# Shaping a nanobody against FlgN

The target was the flagellar protein FlgN from Nitrospinaceae, and the binder was a 116-residue nanobody. Nothing was measured: all structures and effects on binding were computed.

Target sequence: MSDSFEQLDHLVEQKTVFYGQLIDILNEEWRHIGDNSLEKLETLLARKESLLITIQELNIKREQVVRDIAVTYGLDPENITLKDIIAIPGNRFKSRLQHFRRVLRSQIDTINRMNLANRKLVRQSARTVKDSIEYLVETGPQHTPYNTRGDVADAPLEGRMVRTSA

Starting design: QVQLVESGGGLVQPGGRLRLSCAASGFTSNTYIMQWYRQSPGTERELVAAIFIRNGSIDYGDSVKGRFTISRDNAKTTVYLEMNSLKPEDTATYYCSAHKNSRDYWGRGTQVTVSS

The two are predicted to dock like this:
Amino acid sequence: MSDSFEQLDHLVEQKTVFYGQLIDILNEEWRHIGDNSLEKLETLLARKESLLITIQELNIKREQVVRDIAVTYGLDPENITLKDIIAIPGNRFKSRLQHFRRVLRSQIDTINRMNLANRKLVRQSARTVKDSIEYLVETGPQHTPYNTRGDVADAPLEGRMVRTSA
Amino acid sequence: QVQLVESGGGLVQPGGRLRLSCAASGFTSNTYIMQWYRQSPGTERELVAAIFIRNGSIDYGDSVKGRFTISRDNAKTTVYLEMNSLKPEDTATYYCSAHKNSRDYWGRGTQVTVSS
Repeated sequence: MSDSFEQLDHLVEQKTVFYGQLIDILNEEWRHIGDNSLEKLETLLARKESLLITIQELNIKREQVVRDIAVTYGLDPENITLKDIIAIPGNRFKSRLQHFRRVLRSQIDTINRMNLANRKLVRQSARTVKDSIEYLVETGPQHTPYNTRGDVADAPLEGRMVRTSA
Repeated sequence: QVQLVESGGGLVQPGGRLRLSCAASGFTSNTYIMQWYRQSPGTERELVAAIFIRNGSIDYGDSVKGRFTISRDNAKTTVYLEMNSLKPEDTATYYCSAHKNSRDYWGRGTQVTVSS
């Protein structure tokens, strides 16, 4: 029923939604580091961990769909990227996927900047609060920033994934 | 090393025809995409047509569909763009491009001018 390009379009769209939610959590972290709200930071850590598990499950599904596309077109399933898939003639989701790729690149950049800013704010806080906040902020997967190709690099929850070129 | 050489550009009247060629060299397999892009001053490059060399799958940009035809030669080393029913809006520098392994390769471009 659904073709692989349609399935990929859906999964990439979902990824933009979940990255938007991660950005919202990082904004809340910033506020609560600044006002020493330790209990709220513990709650945010739990939400972040749950979200990153969901993103990992999504990435596994996306990797399978990408592999299926690679086999169909005789492309290398170990090295295929979203940029390659967007370029394939006959992909009726090309324009939507290009849009989502641009959104994902912007979200990734924002997430990386916010992780750095939140980490810096933790270091500037009072010693006792800083130690507690630093534990809560640093134990999530946010320590795995995106690599130069726009993929989430070194994430413990990330397996092999479609790489986007930027 | 990959090289892309365009030819066939020129001046043509509205309603006229023109054929662009792109000779590709340096690829070791046929699992790549050849593309024509165009760009007018002050605008971003626009995809005109694409062909997947291995299986011949084709896309066209909306503004040229039905008027332009992309094709490849039997040796799959040269790609053509047949441009029919040309309009002043088709005036641009036309670039041959290839996409392989997440990399884009570009020719120098050839000018097409549609004017009375």

Residues are numbered sequentially along each chain, not by an antibody scheme.

The starting design sat on a patch of helix and loop. Binder Ile33 in CDR1 lay against target Ala87, Ile88 and Pro89. In CDR2, Phe52 met target Tyr73 and Pro89, while Asp59 touched target Pro89, hydrogen-bonded to the Gly90 backbone and formed a salt bridge with Lys94. In CDR3, His99 and Ser102 hydrogen-bonded to target Asp84, and Asp104 paired with target Lys83.

Each candidate was made from the best design so far, called the working design, and compared with it.

## 1. N55K + H99Q

When introduced into this binder, N55K + H99Q greatly impaired predicted binding. Binder Asn55 in CDR2 had only grazed target Tyr73, whereas His99 had rested against target Lys83, Asp84 and Ala87. The candidate could not be placed reliably, and neither edit could be blamed alone.

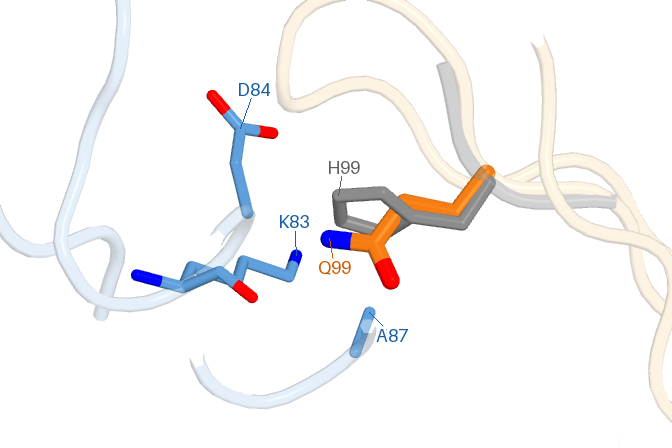
H99Q overlaid on the earlier pose, with the old side chain gray, the new one orange, and target Lys83, Asp84 and Ala87 blue. Each close-up shows one of several predicted models, with close polar atoms joined by dashes; the text goes by what most predictions agree on, which may be fewer bonds.

## 2. T31S + S102T

T31S + S102T seemed to diminish modelled affinity. Binder Thr31 in CDR1 had brushed target Gly74 and Leu75, and Ser102 had hydrogen-bonded to target Thr81 and Asp84. Both hydroxyls survived, with one methyl group removed and another added, but no dependable pose showed which change mattered.

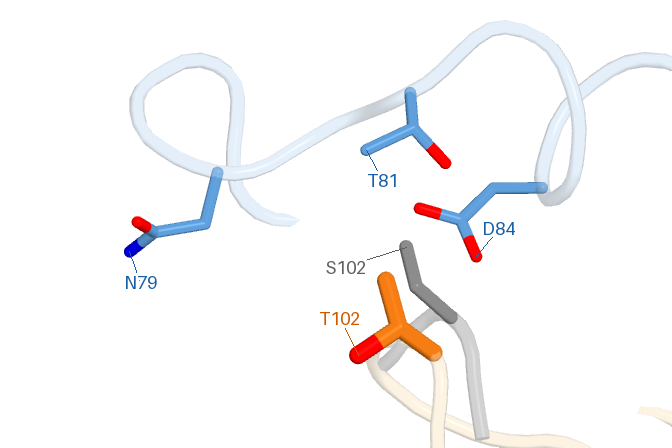
S102T beside target Asn79, Thr81 and Asp84.

## 3. N55L + H99W

In the computational screen, N55L + H99W was predicted to weaken binding severely. Leucine removed a polar group near target Tyr73, and tryptophan put a larger ring where histidine had bonded to target Asp84. Crowding was plausible, though the pose was too uncertain to confirm it.

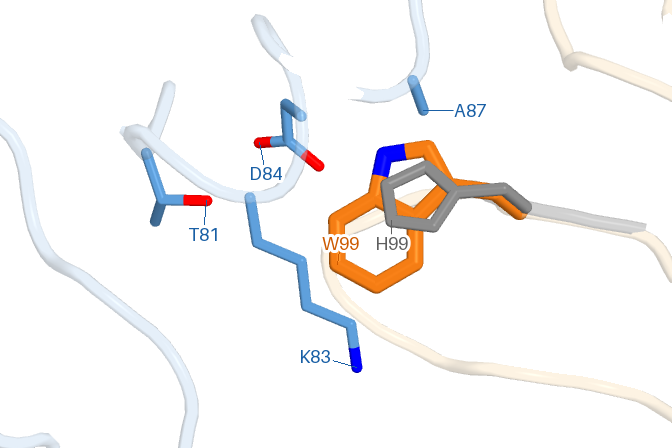
H99W overlaid on the earlier pose, with target Thr81, Lys83, Asp84 and Ala87.

## 4. F52I + H99Q

Set against the working design, F52I + H99Q outperformed it in predicted binding. Binder Ile52 kept the phenylalanine's contacts with target Tyr73 and Pro89 and added Ile88. Binder Gln99 packed less widely than histidine, but retained the hydrogen bond to target Asp84 and added one to the Lys83 backbone, as a flexible amide can.

Elsewhere, binder Thr31 and Ile33 settled onto target Leu75, and binder Arg54 onto target Gly74. The binder gave up Ile33's contact with target Pro89, Asp59's salt bridge and Ser102's side-chain bond to target Asp84. Credit could not be divided between the edits, and both were carried forward.

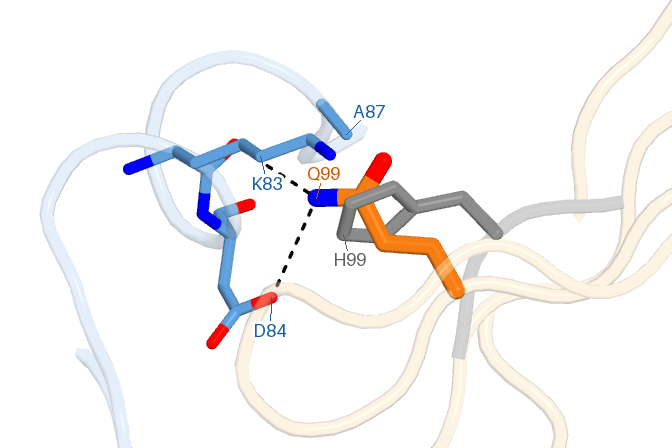
H99Q beside target Lys83, Asp84 and Ala87.

## 5. Q35K + D59R

Introducing Q35K + D59R sharply impaired computed binding. Binder Gln35 had scarcely reached target Ala87, while Asp59 had engaged target Pro89 and Gly90. Reversing the charge near target Lys94 may have caused repulsion, but the edits came together and gave no trustworthy pose.

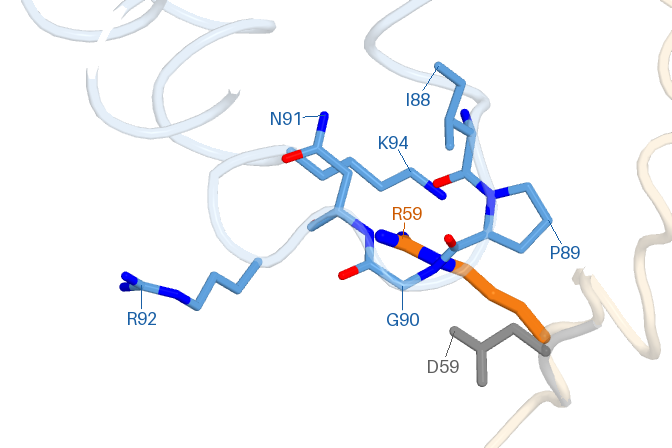
D59R overlaid on the earlier pose, near target Pro89, Gly90, Arg92 and Lys94.

## 6. R54L + D59W

R54L + D59W appeared to diminish predicted affinity greatly. Two charged binder residues, Arg54 against target Gly74 and Asp59 against target Pro89, became hydrophobic. Exposed loop backbone may suit polar neighbours better, although the new contacts could not be determined.

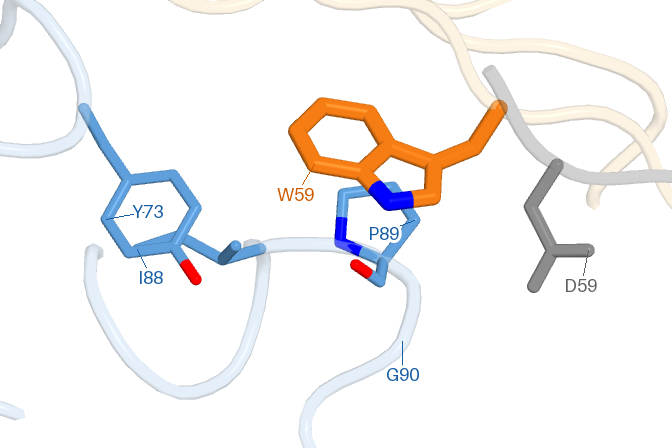
D59W beside target Tyr73, Ile88, Pro89 and Gly90.

## 7. S102G

S102G was predicted to strengthen binding. Binder Ser102 had hydrogen-bonded to target Thr81 through its side chain, and to Lys83 and Asp84 through its backbone. Glycine kept only the bond to Asp84, and binder Asp59 lost its bond to target Gly90. However, binder Asn101 gained a hydrogen bond to target Asp76.

Glycine's small size and backbone freedom may have let CDR3 settle more comfortably, outweighing the lost bonds. S102G joined the working design.

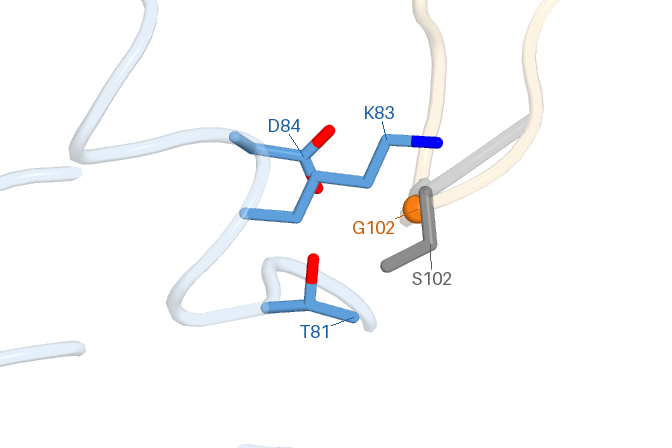
S102G beside target Thr81, Lys83 and Asp84.

## 8. N55K

N55K roughly matched the working design in predicted binding. Binder Asn55 had by now come to rest on target Tyr73. Lysine kept that contact, reached target Gly74 and hydrogen-bonded to the Val71 and Thr72 backbone, while binder Ile52 gained target Leu75. The cost of ordering a long, solvated side chain may have cancelled these gains. The edit was not kept.

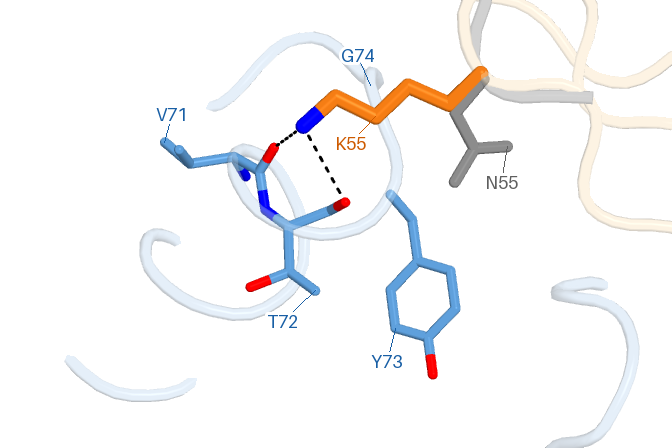
N55K beside target Val71, Thr72, Tyr73 and Gly74.

## 9. A50P + D59S

In this binder, A50P + D59S badly impaired modelled binding. Both binder positions had faced target Pro89, Ala50 marginally and Asp59 more closely. Proline might have distorted the start of CDR2, or serine might have been too short, but no reliable pose emerged to distinguish these explanations.

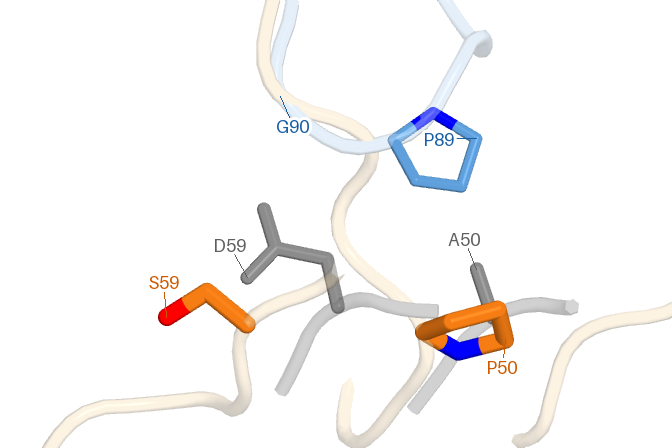
A50P + D59S overlaid on the earlier pose, with target Pro89 and Gly90.

## 10. Q99Y

Q99Y seemed to reduce computed affinity drastically. Binder Gln99 had bridged the target's Lys83 backbone and Asp84, and the tyrosine candidate found no convincing placement. A large, rigid ring probably could not reproduce the amide's hydrogen-bond geometry, consistent with the earlier candidate carrying tryptophan here.

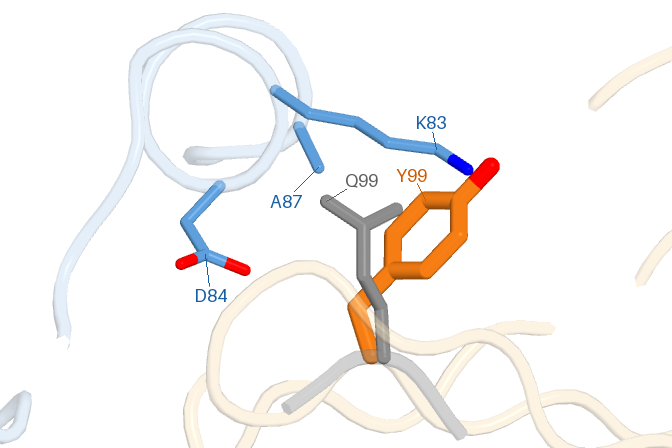
Q99Y beside target Lys83, Asp84 and Ala87.

## 11. T31A

The screen predicted that T31A would weaken binding greatly. Binder Thr31 had lain against target Leu75 and Asp76. Alanine offered less surface and no hydroxyl, and either loss could have mattered; its own contacts remained uncertain.

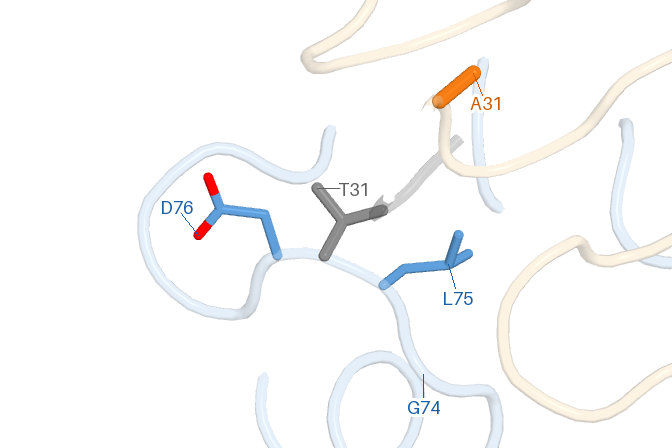
T31A overlaid on the earlier pose, with target Gly74, Leu75 and Asp76.

## 12. G102D

G102D fell far below the working design in predicted binding. The aspartate touched target Thr81 but lost glycine's backbone bond to target Asp84. Binder Gln99, Asn101 and Asn55 also lost their respective links to the target's Lys83 backbone, Asp76 and Tyr73, although binder Asp59 regained its bond to target Gly90. Added bulk and negative charge near target Asp84 probably unsettled the loop.

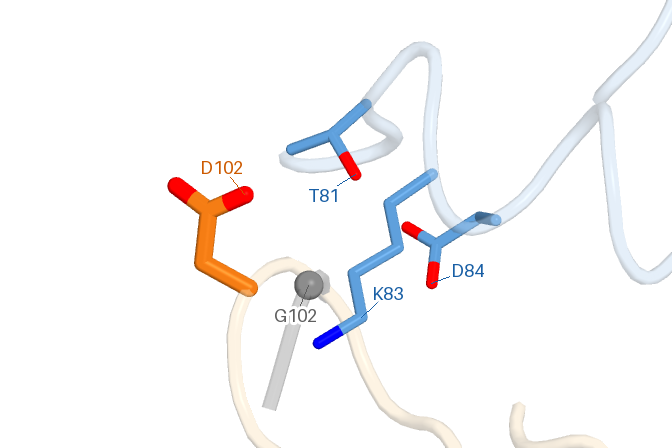
G102D beside target Thr81, Lys83 and Asp84.

## 13. T31V

Once introduced, T31V strongly impaired predicted binding. Valine, similar in shape to threonine, still lay against target Leu75 and Asp76. Yet binder Asn101 lost its bond to that aspartate, and binder Asn55 left target Tyr73. This suggested that threonine's polarity mattered as well as its shape, though no hydrogen bond from it to the target was seen.

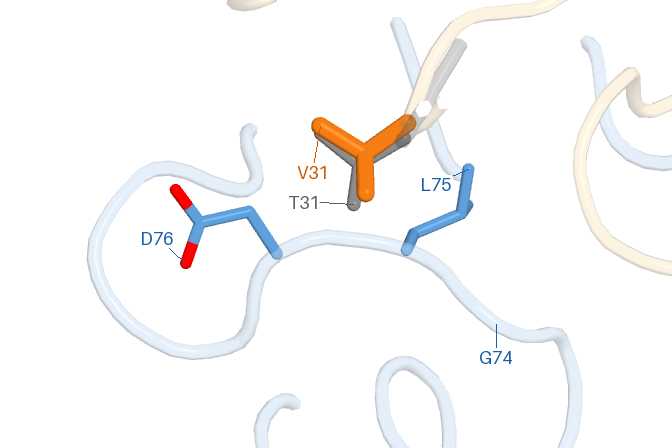
T31V beside target Gly74, Leu75 and Asp76.

## 14. I52M

I52M appeared to lower modelled affinity. Methionine retained target Tyr73, Ile88 and Pro89 and also reached Leu75. Meanwhile, binder Ile33 lost target Ile88, and binder Asn101 lost its bond to target Asp76. The longer side chain may have gained its contact by shifting the other loops.

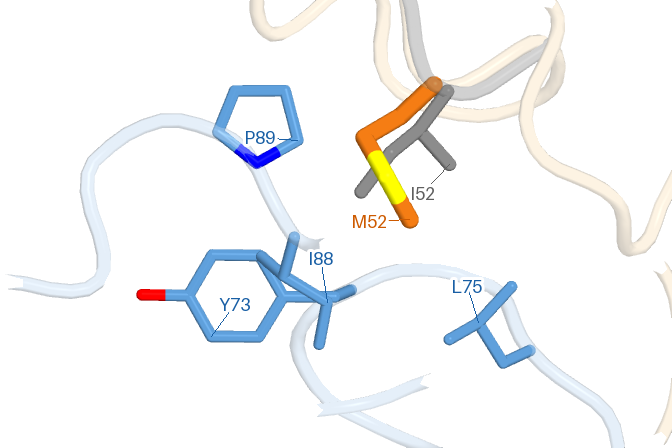
I52M beside target Tyr73, Leu75, Ile88 and Pro89.

## 15. G102Y

G102Y was predicted to weaken binding severely. Binder Gly102 had brought its backbone up to target Asp84, whereas the tyrosine candidate had no well-defined pose. That close approach probably left little room for a ring.

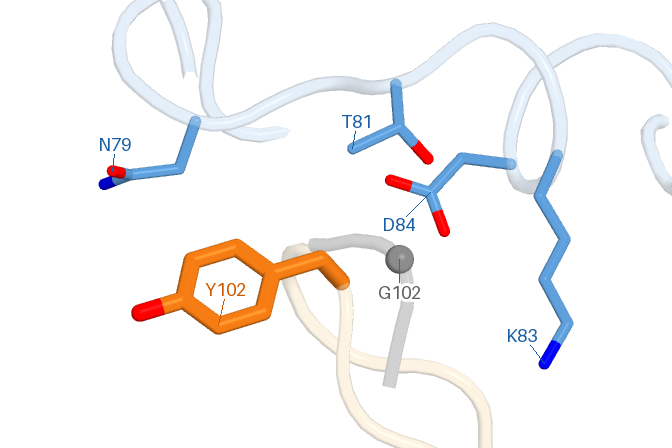
G102Y beside target Asn79, Thr81, Lys83 and Asp84.

## 16. N101M

In predicted binding, N101M underperformed the working design by a wide margin. Binder Asn101 had touched target Asn79 and hydrogen-bonded to Asp76 and, through its backbone, Asp84. Methionine, whose side chain cannot donate a hydrogen bond, kept only the Asn79 contact. Packing alone was apparently insufficient here.

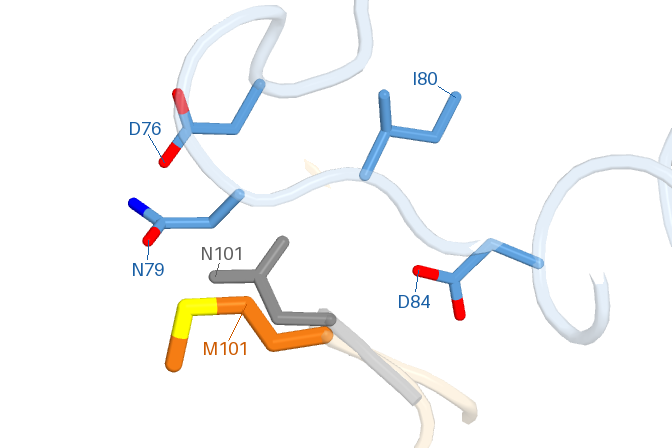
N101M beside target Asp76, Asn79, Ile80 and Asp84.

## 17. K100Y + G102D

Together, K100Y + G102D greatly impaired computed binding. Binder position 100 only skimmed target Asp84 with either side chain. Binder Asp102 again traded the backbone bond for contact with target Thr81, with the same losses elsewhere as in candidate 12. G102D alone had been enough for a large drop, and tyrosine did not rescue it.

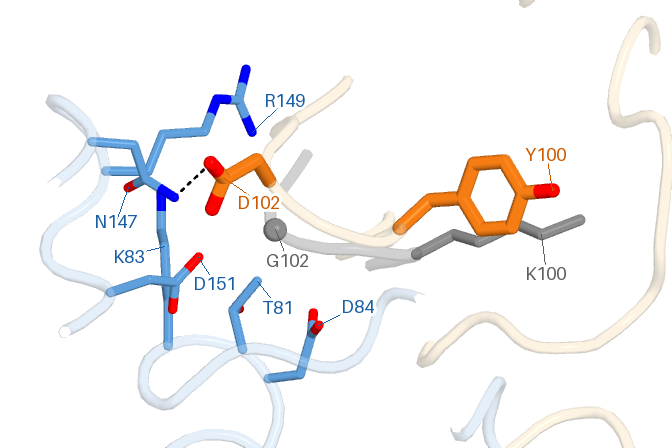
K100Y + G102D near target Thr81, Lys83 and Asp84.

## 18. K100Y

K100Y alone seemed to diminish predicted affinity. Like lysine, tyrosine hardly reached target Asp84, so the effect was probably indirect. Binder Gln99 lost its bond to the target's Lys83 backbone, and binder Ile52 lost target Ile88. Extra packing by Gln99 and a restored bond from binder Asp59 to target Gly90 did not compensate.

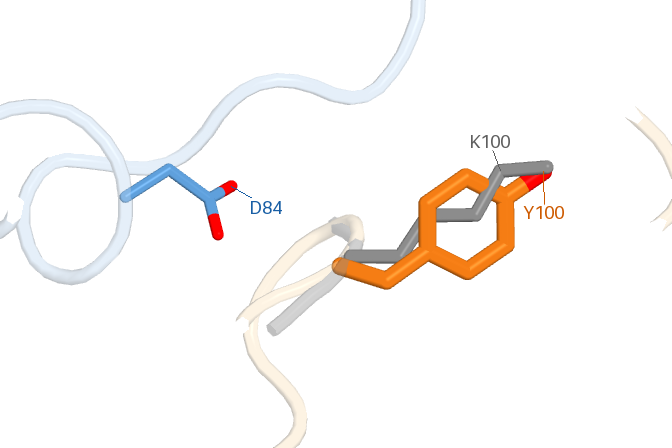
K100Y beside target Asp84.

## The final design

The best design was candidate 7, carrying F52I + H99Q + S102G. It was predicted to bind far better than the starting design, with moderate confidence in the modelled interface.

Final sequence: QVQLVESGGGLVQPGGRLRLSCAASGFTSNTYIMQWYRQSPGTERELVAAIIIRNGSIDYGDSVKGRFTISRDNAKTTVYLEMNSLKPEDTATYYCSAQKNGRDYWGRGTQVTVSS

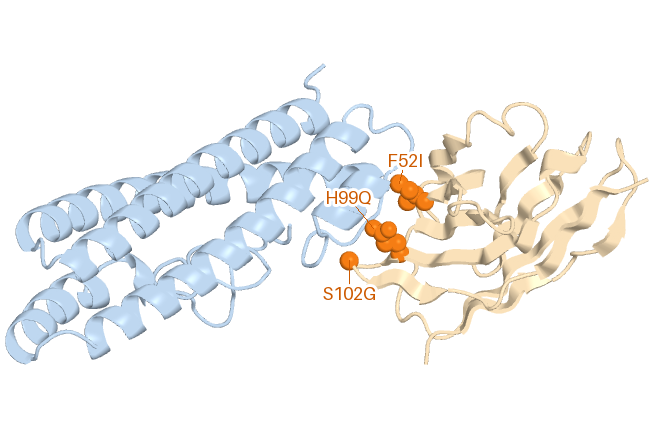
The final complex, with the target pale blue, the binder pale orange and side chains that differ from the start as orange spheres.

## What this target wants from a binder

The predictions favored a compact, polar CDR3. Glutamine at binder position 99 bonded to target Lys83 and Asp84, asparagine at 101 reached target Asp76, and glycine at 102 offered its backbone to target Asp84. Binder Asp104 supplied a salt bridge to target Lys83, but was never varied.

On the hydrophobic patch of target Tyr73, Leu75, Ala87, Ile88 and Pro89, the favored design placed binder Ile33, also never varied, and Ile52, which did better than methionine. Binder position 31 preferred small, polar threonine to alanine or valine. Binder Arg54, Asn55, Ser57 and Asp59 completed the interface, with lysine tolerated at 55.

The predictions argued against aromatic bulk at binder positions 99, 100 and 102, negative charge at 102, and nonpolar replacements at 31 and 101. Replacing binder Asp59 also fared poorly, though only paired edits tested it. Extra contacts were no guarantee of better predicted binding, especially when CDR3 lost its hydrogen bond to target Asp76.